A methionine on one helix of the target, a bacterial transcriptional regulator of the ArsR family, offered the binder a flexible, nonpolar side chain to gather around. The binder was an 84-residue minibinder. All structures and binding effects described here were computed from modelled interfaces, and none was measured.

Target sequence: MTEQEAVEFGKAVGDLTRQRILRFCCCTPKSVGDIAKQVEVRQPTASHHLAILEKAKLVERDQHGKVVYYQVNQERMANCCGALMMNLAPEDSTTQAFQAHCCEC

Starting binder: SKDEEELEILLNLANVLLILRDPKTFKMLVKKALNVLIKFAKKTGNKKLLKKFKKIRKKHKKAPAKESRKYAYQIIKIIEKAIN

That methionine, target M85, was surrounded by L13 and L17 of binder helix 1 and K32, A33 and V36 of helix 2. Where helix 1 ran into the connecting loop, binder I19 and R21 made backbone hydrogen bonds with target Q74. Each trial mutated the template, meaning the best design up to that point.

## Trial 1: N12D+R21K

In the N12D+R21K variant, the predicted interaction with the target was strengthened. In helix 1, D12 kept the asparagine's hydrogen bond to target Q19 but no longer touched G14. In the loop, K21 met target C27 and Q74 as arginine had, while binder I19 gained target C26. Aspartate may have been the better hydrogen-bond acceptor, though neither mutation was tested alone. Both entered the template.

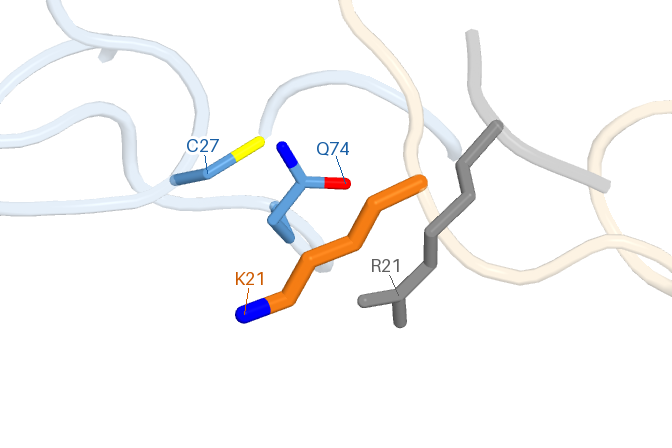
R21K beside target C27 and Q74, with the old side chain gray, the new one orange and target residues blue. Only one of the repeated predictions is pictured each time, with dashes for its possible hydrogen bonds; the text counts only contacts that most of the models share.

## Trial 2: I19F+K21R+V36I

For I19F+K21R+V36I, predicted binding was far lower, and the template was kept. Binder I19 had rested against target L22, R23, C26 and V72, and binder V36 against target M85 and A89. The variant could not be placed reliably, leaving the cause open. Arginine had already fitted at position 21, so added bulk at 19 or 36 seemed the likelier problem.

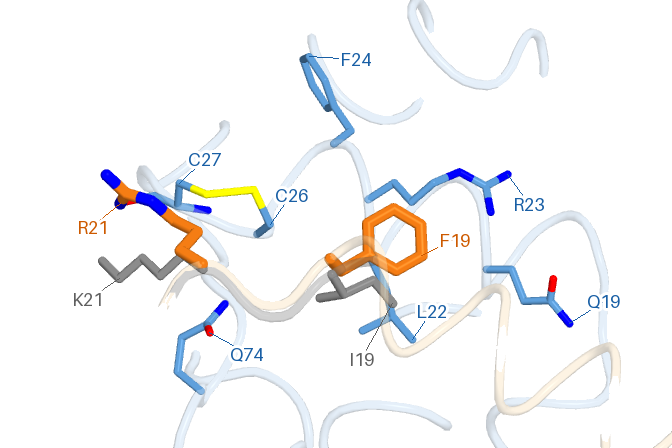
I19F and K21R laid onto the earlier pose, near target L22, R23, C26, C27 and Q74.

## Trial 3: L20E

In the L20E variant, modelled recognition of the target was much poorer. The loop leucine had lain against target M77 and A78, and with glutamate no dependable complex emerged. Burying a carboxylate against these nonpolar side chains would probably strip away its water without offering a compensating charge. Leucine stayed.

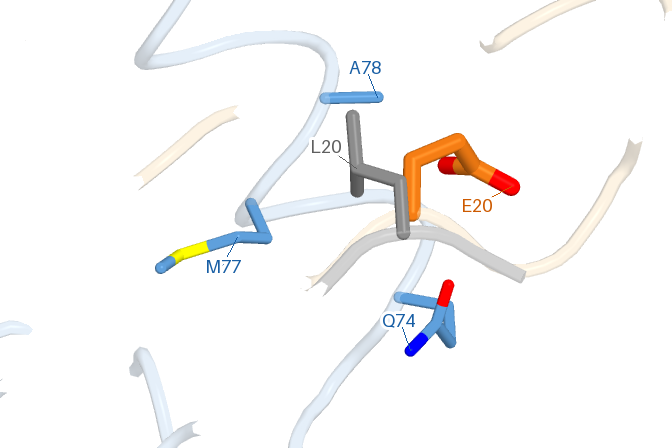
L20E superimposed on the earlier pose, with target Q74, M77 and A78.

## Trial 4: E6D+L13K+K32E

Following E6D+L13K+K32E, computed affinity fell sharply relative to the template, and the set was dropped. Binder E6 had only grazed target L88, whereas L13 had nestled among target C81, L84 and M85, and K32 had leaned on that methionine. The variant's binding mode was uncertain. A lysine charge in the nonpolar patch was a plausible cause, although the charge reversal at 32 could have contributed.

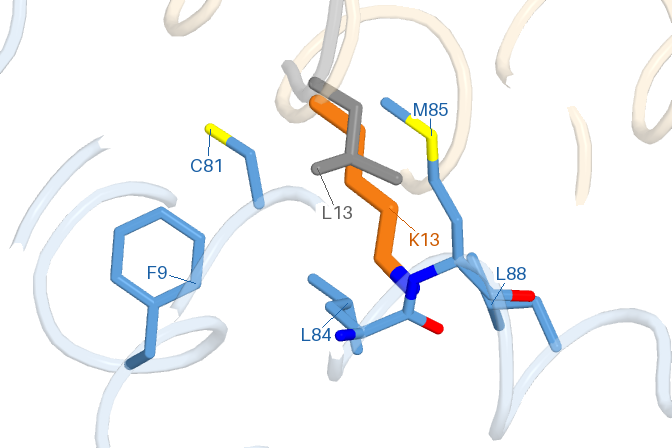
L13K laid onto the earlier pose, among target F9, C81, L84, M85 and L88.

## Trial 5: I9V+L10F+L29F

Carrying I9V+L10F+L29F, the binder was predicted to bind much less readily. Binder I9 and, marginally, L10 had touched target L88, while L29 in helix 2 had fitted against target A78 and M85. No convincing arrangement was found for the variant. The rigid rings may have crowded the interface, or valine may have fallen short. The template stood.

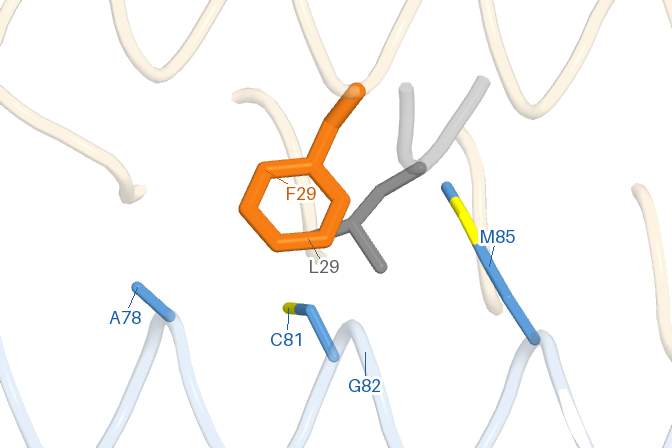
L29F with target A78, C81, G82 and M85.

## Trial 6: A33M

In the A33M variant, the modelled interaction was strengthened. This helix 2 position touched target M85 both before and after, so the gain involved no new partner. The longer, flexible side chain probably filled the space beside the target's methionine better than a methyl group could. Tested alone, A33M earned the credit and was carried forward.

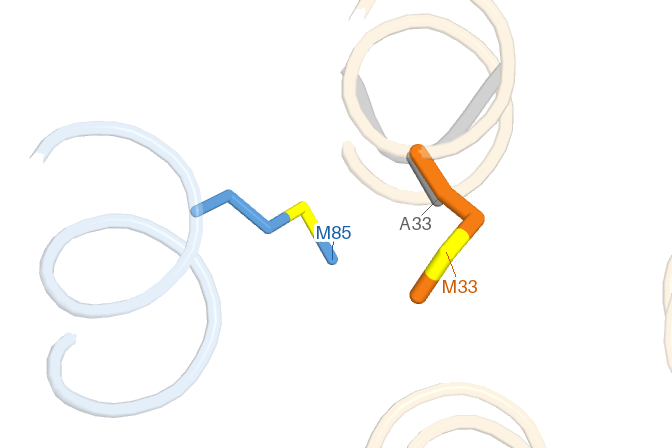
A33M next to target M85.

## Trial 7: L17N+L18M+I19Q

For L17N+L18M+I19Q, computed binding was far lower. At the end of helix 1, L17 had covered target C81 and M85, L18 had brushed target R23, and I19 had met target L22, C26 and V72. The variant had no trustworthy placement. Two hydrophobic side chains had become amides, which presumably suited these largely nonpolar surfaces poorly. None of the mutations was kept.

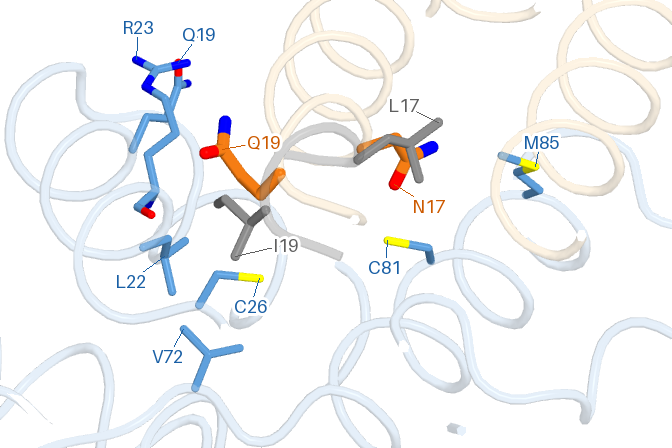
I19Q and L17N with target L22, R23, C26, V72, C81 and M85.

## Trial 8: I9L+D12E+L18P

In the I9L+D12E+L18P variant, predicted recognition was much poorer, and the template remained. The contacts hardly explained this. Binder L9 sat more fully against target L84 and L88, and E12 kept the hydrogen bond to target Q19 while adding G14. P18 lost only a faint touch on target R23. Proline, however, lacks the backbone NH that a helix relies on, so it may have destabilized helix 1 just before the loop.

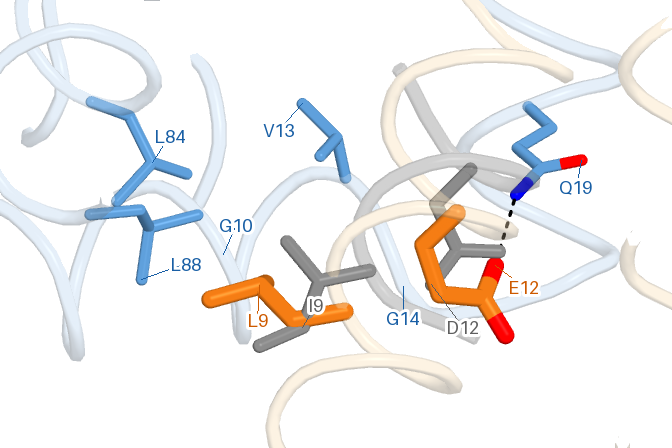
D12E and I9L with target G14, Q19, L84 and L88.

## Trial 9: I9L+L17M+I19F

Following I9L+L17M+I19F, predicted affinity increased over the template, and all three were adopted. Binder L9 settled on target L84, while M17 kept target C81 but left M85. F19 retained target L22 and the backbone bond with Q74, trading C26 and V72 for R23. Elsewhere, binder V16, L20 and L29 gained target Q19, Q74 and C81 respectively, though other contacts lapsed.

An aromatic ring can lie along an arginine side chain, which may have helped, but no mutation was isolated. Evidently neither I19F from trial 2 nor I9L from trial 8 was ruinous in every setting.

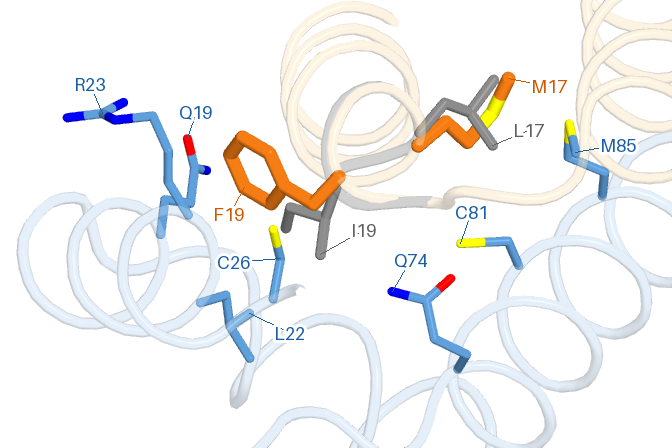
I19F and L17M with target L22, R23, Q74, C81 and M85.

## Trial 10: V16I+F26V+A63S

With V16I+F26V+A63S, the binder was expected to bind less readily. In helix 1, I16 kept target V13 and M77 but lost Q19. Binder L20 slipped off target Q74 and M77, and M17 moved from target C81 to M85. The larger isoleucine may have nudged the loop away. Positions 26 and 63 had no lasting target contact, although removing the F26 ring could have altered the binder's own packing. The template was unchanged.

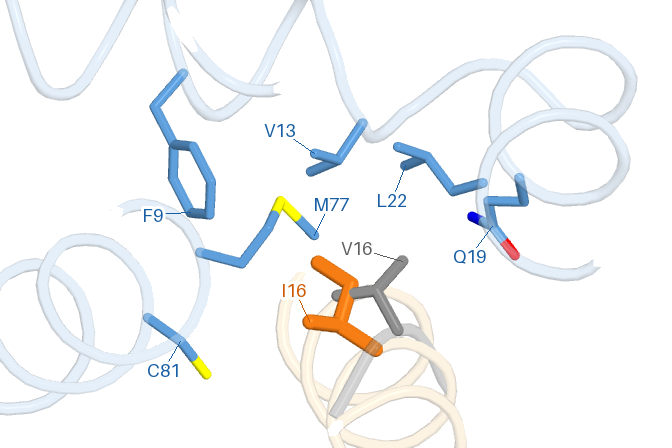
V16I among target V13, Q19, L22 and M77.

## Trial 11: L13V+F19L+K32M

In the L13V+F19L+K32M variant, the computed interaction was roughly preserved. Binder V13 kept target L84 and exchanged F9 for C81, while L19 held the phenylalanine's partners and added target C26. M32 reached beyond target M85 to G82, T94 and F98. Binder V16 and V36, however, lost target Q19 and A89 respectively. Gains and losses may have balanced, and the template was retained.

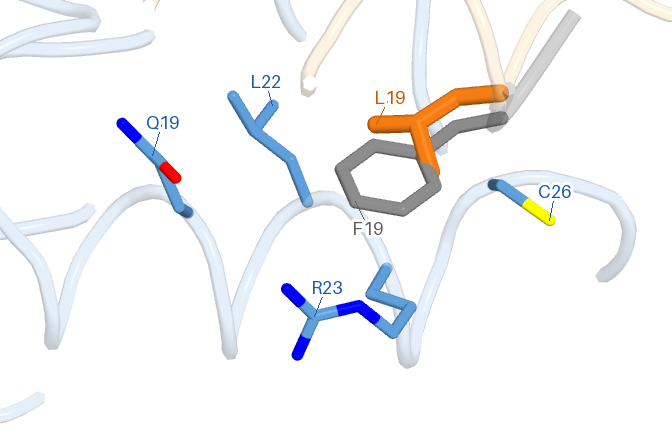
F19L with target Q19, L22, R23 and C26.

## Trial 12: N15H+L20I+K21M

For N15H+L20I+K21M, modelled binding was far lower, and the set was discarded. Binder N15 had barely reached target Q19, but L20 had engaged target Q74, M77 and A78, and K21 target C27 and Q74. With no reliable complex to inspect, the cause was uncertain. Isoleucine branches closer to the backbone than leucine and may have distorted the loop, or the lost lysine may have mattered.

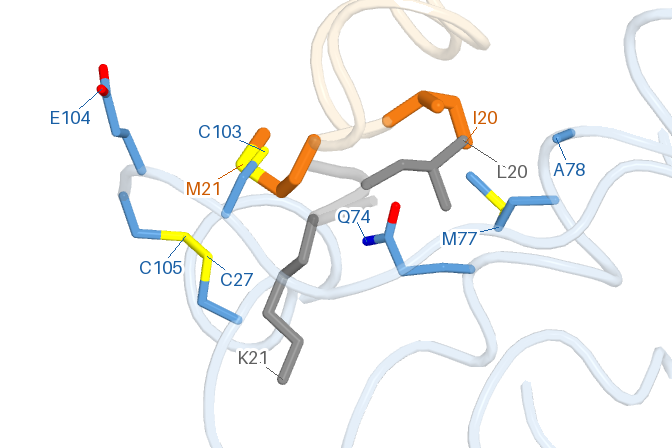
K21M and L20I with target C27, Q74, M77 and A78.

## Trial 13: L13V+L34A+A63S

In the L13V+L34A+A63S variant, predicted recognition was better, and all three joined the template. Binder V13 touched target C81 in place of F9 and L84, and binder L10 regained target L88. Positions 34, in helix 2, and 63, in a loop, had no consistent target contact before or after. The smaller valine may have let helix 1 seat differently, but it had brought no net gain in trial 11, so indirect effects of the other mutations remained possible.

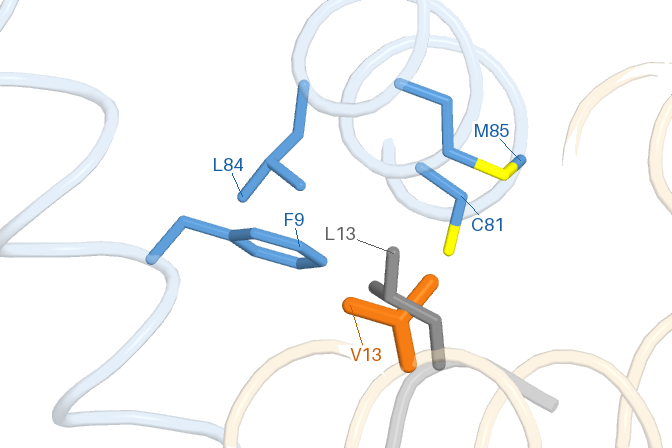
L13V with target F9, C81, L84 and M85.

## Trial 14: K32M

Following K32M, computed affinity was maintained at about the template's level. Lysine had laid its hydrocarbon stem on target M85 and formed a salt bridge with E91. Methionine kept M85 and spread onto target G82, T94, T95 and F98, while binder V36 lost target A89. The wider packing seemed only to repay what was given up, including the salt bridge. Lysine stayed.

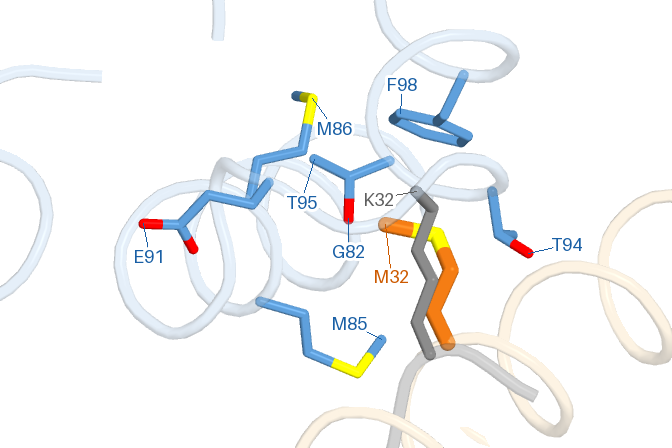
K32M with target G82, M85, E91, T94, T95 and F98.

## Trial 15: L20F

Bearing L20F, the binder was predicted to bind far less readily. Leucine had fitted against target Q74, M77 and A78, whereas phenylalanine yielded no credible binding mode and was rejected. Together with L20E, this suggested that the loop position needed a particular size and shape as well as nonpolar character.

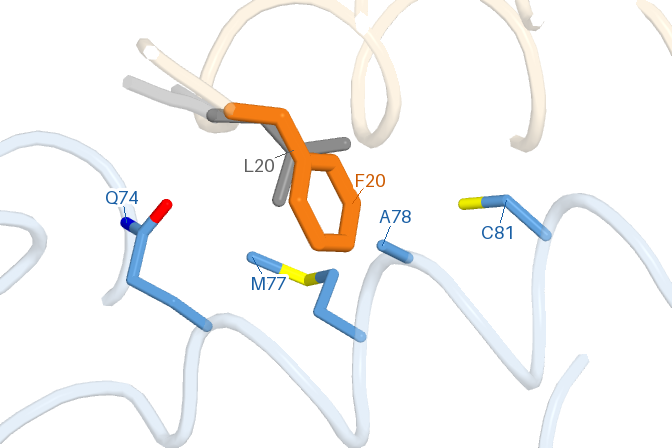
L20F laid onto the earlier pose, with target Q74, M77, A78 and C81.

## Trial 16: L9M+K21L

In the L9M+K21L variant, the predicted interaction was greatly weakened, and neither mutation was kept. Binder M9 added target L88 to L84, and L21 retained target C27 and the backbone bond with Q74 while adding C103. These contacts did not account for the decline. As in trial 12, position 21 had lost its positive charge, a possible cause that was never tested alone.

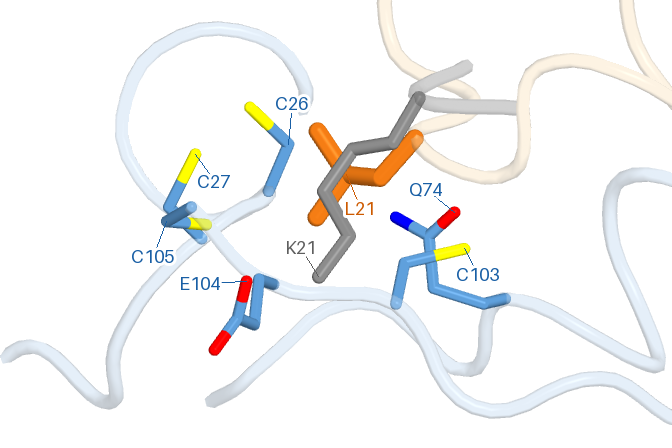
K21L with target C26, C27, Q74 and C103.

## Trial 17: V36A+K39R

For V36A+K39R, predicted binding was about steady. In helix 2, A36 only skimmed target M85 and A89, where valine had pressed on both and on L88. R39 kept target A89 but lost the lysine's hydrogen bond to the L88 backbone. Binder V13 and M17 gained target M85, perhaps compensating. The template was left as it was.

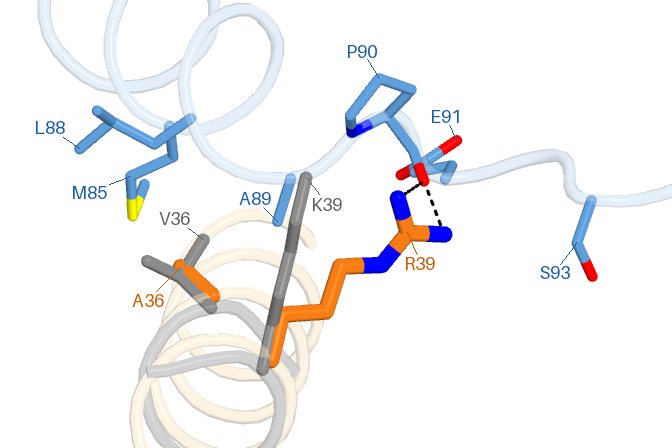
K39R and V36A with target M85, L88, A89 and P90.

## The resulting design

The best design came from trial 13 and was predicted to bind far better than the starting binder. It carried I9L+N12D+L13V+L17M+I19F+R21K+A33M+L34A+A63S.

Final binder: SKDEEELELLLDVANVMLFLKDPKTFKMLVKKMANVLIKFAKKTGNKKLLKKFKKIRKKHKKSPAKESRKYAYQIIKIIEKAIN

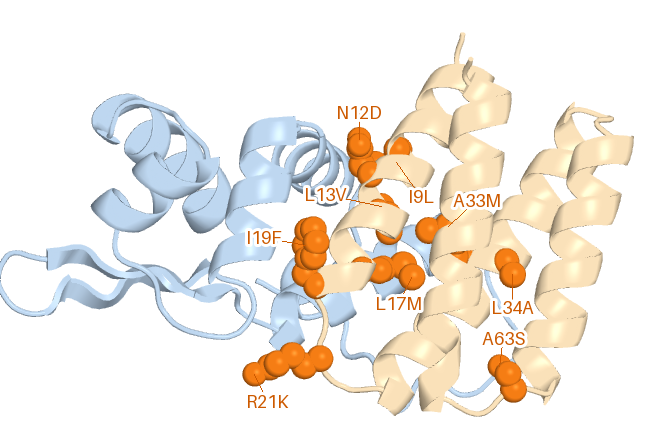
The whole final complex, with the target pale blue, the binder pale orange and side chains that differ from the start as orange spheres.

## What the target wanted

The predictions favored a nonpolar face on two binder helices, covering target M77, A78, C81, L84, M85 and L88. Binder L9, V13, V16, M17 and L29 supplied much of it, and methionine at 33, against target M85, was the only gain traced to a single mutation. Around the loop, they favored a hydrophobic residue at 19, leucine at 20 and probably a positive side chain at 21, with backbone hydrogen bonds to target Q74. Binder D12 provided a polar partner for target Q19, while positions 32, 36 and 39 allowed some variation.

The clearest changes to avoid were a negative charge or an aromatic ring at binder position 20. Combined mutations also argued, less directly, against polar or charged residues at 13, 17 and 19, proline at 18, rings at 10 and 29, and nonpolar residues at 21. Throughout, the predictions favored side chains that suited their patch of the target, and extra contacts alone did not ensure a gain.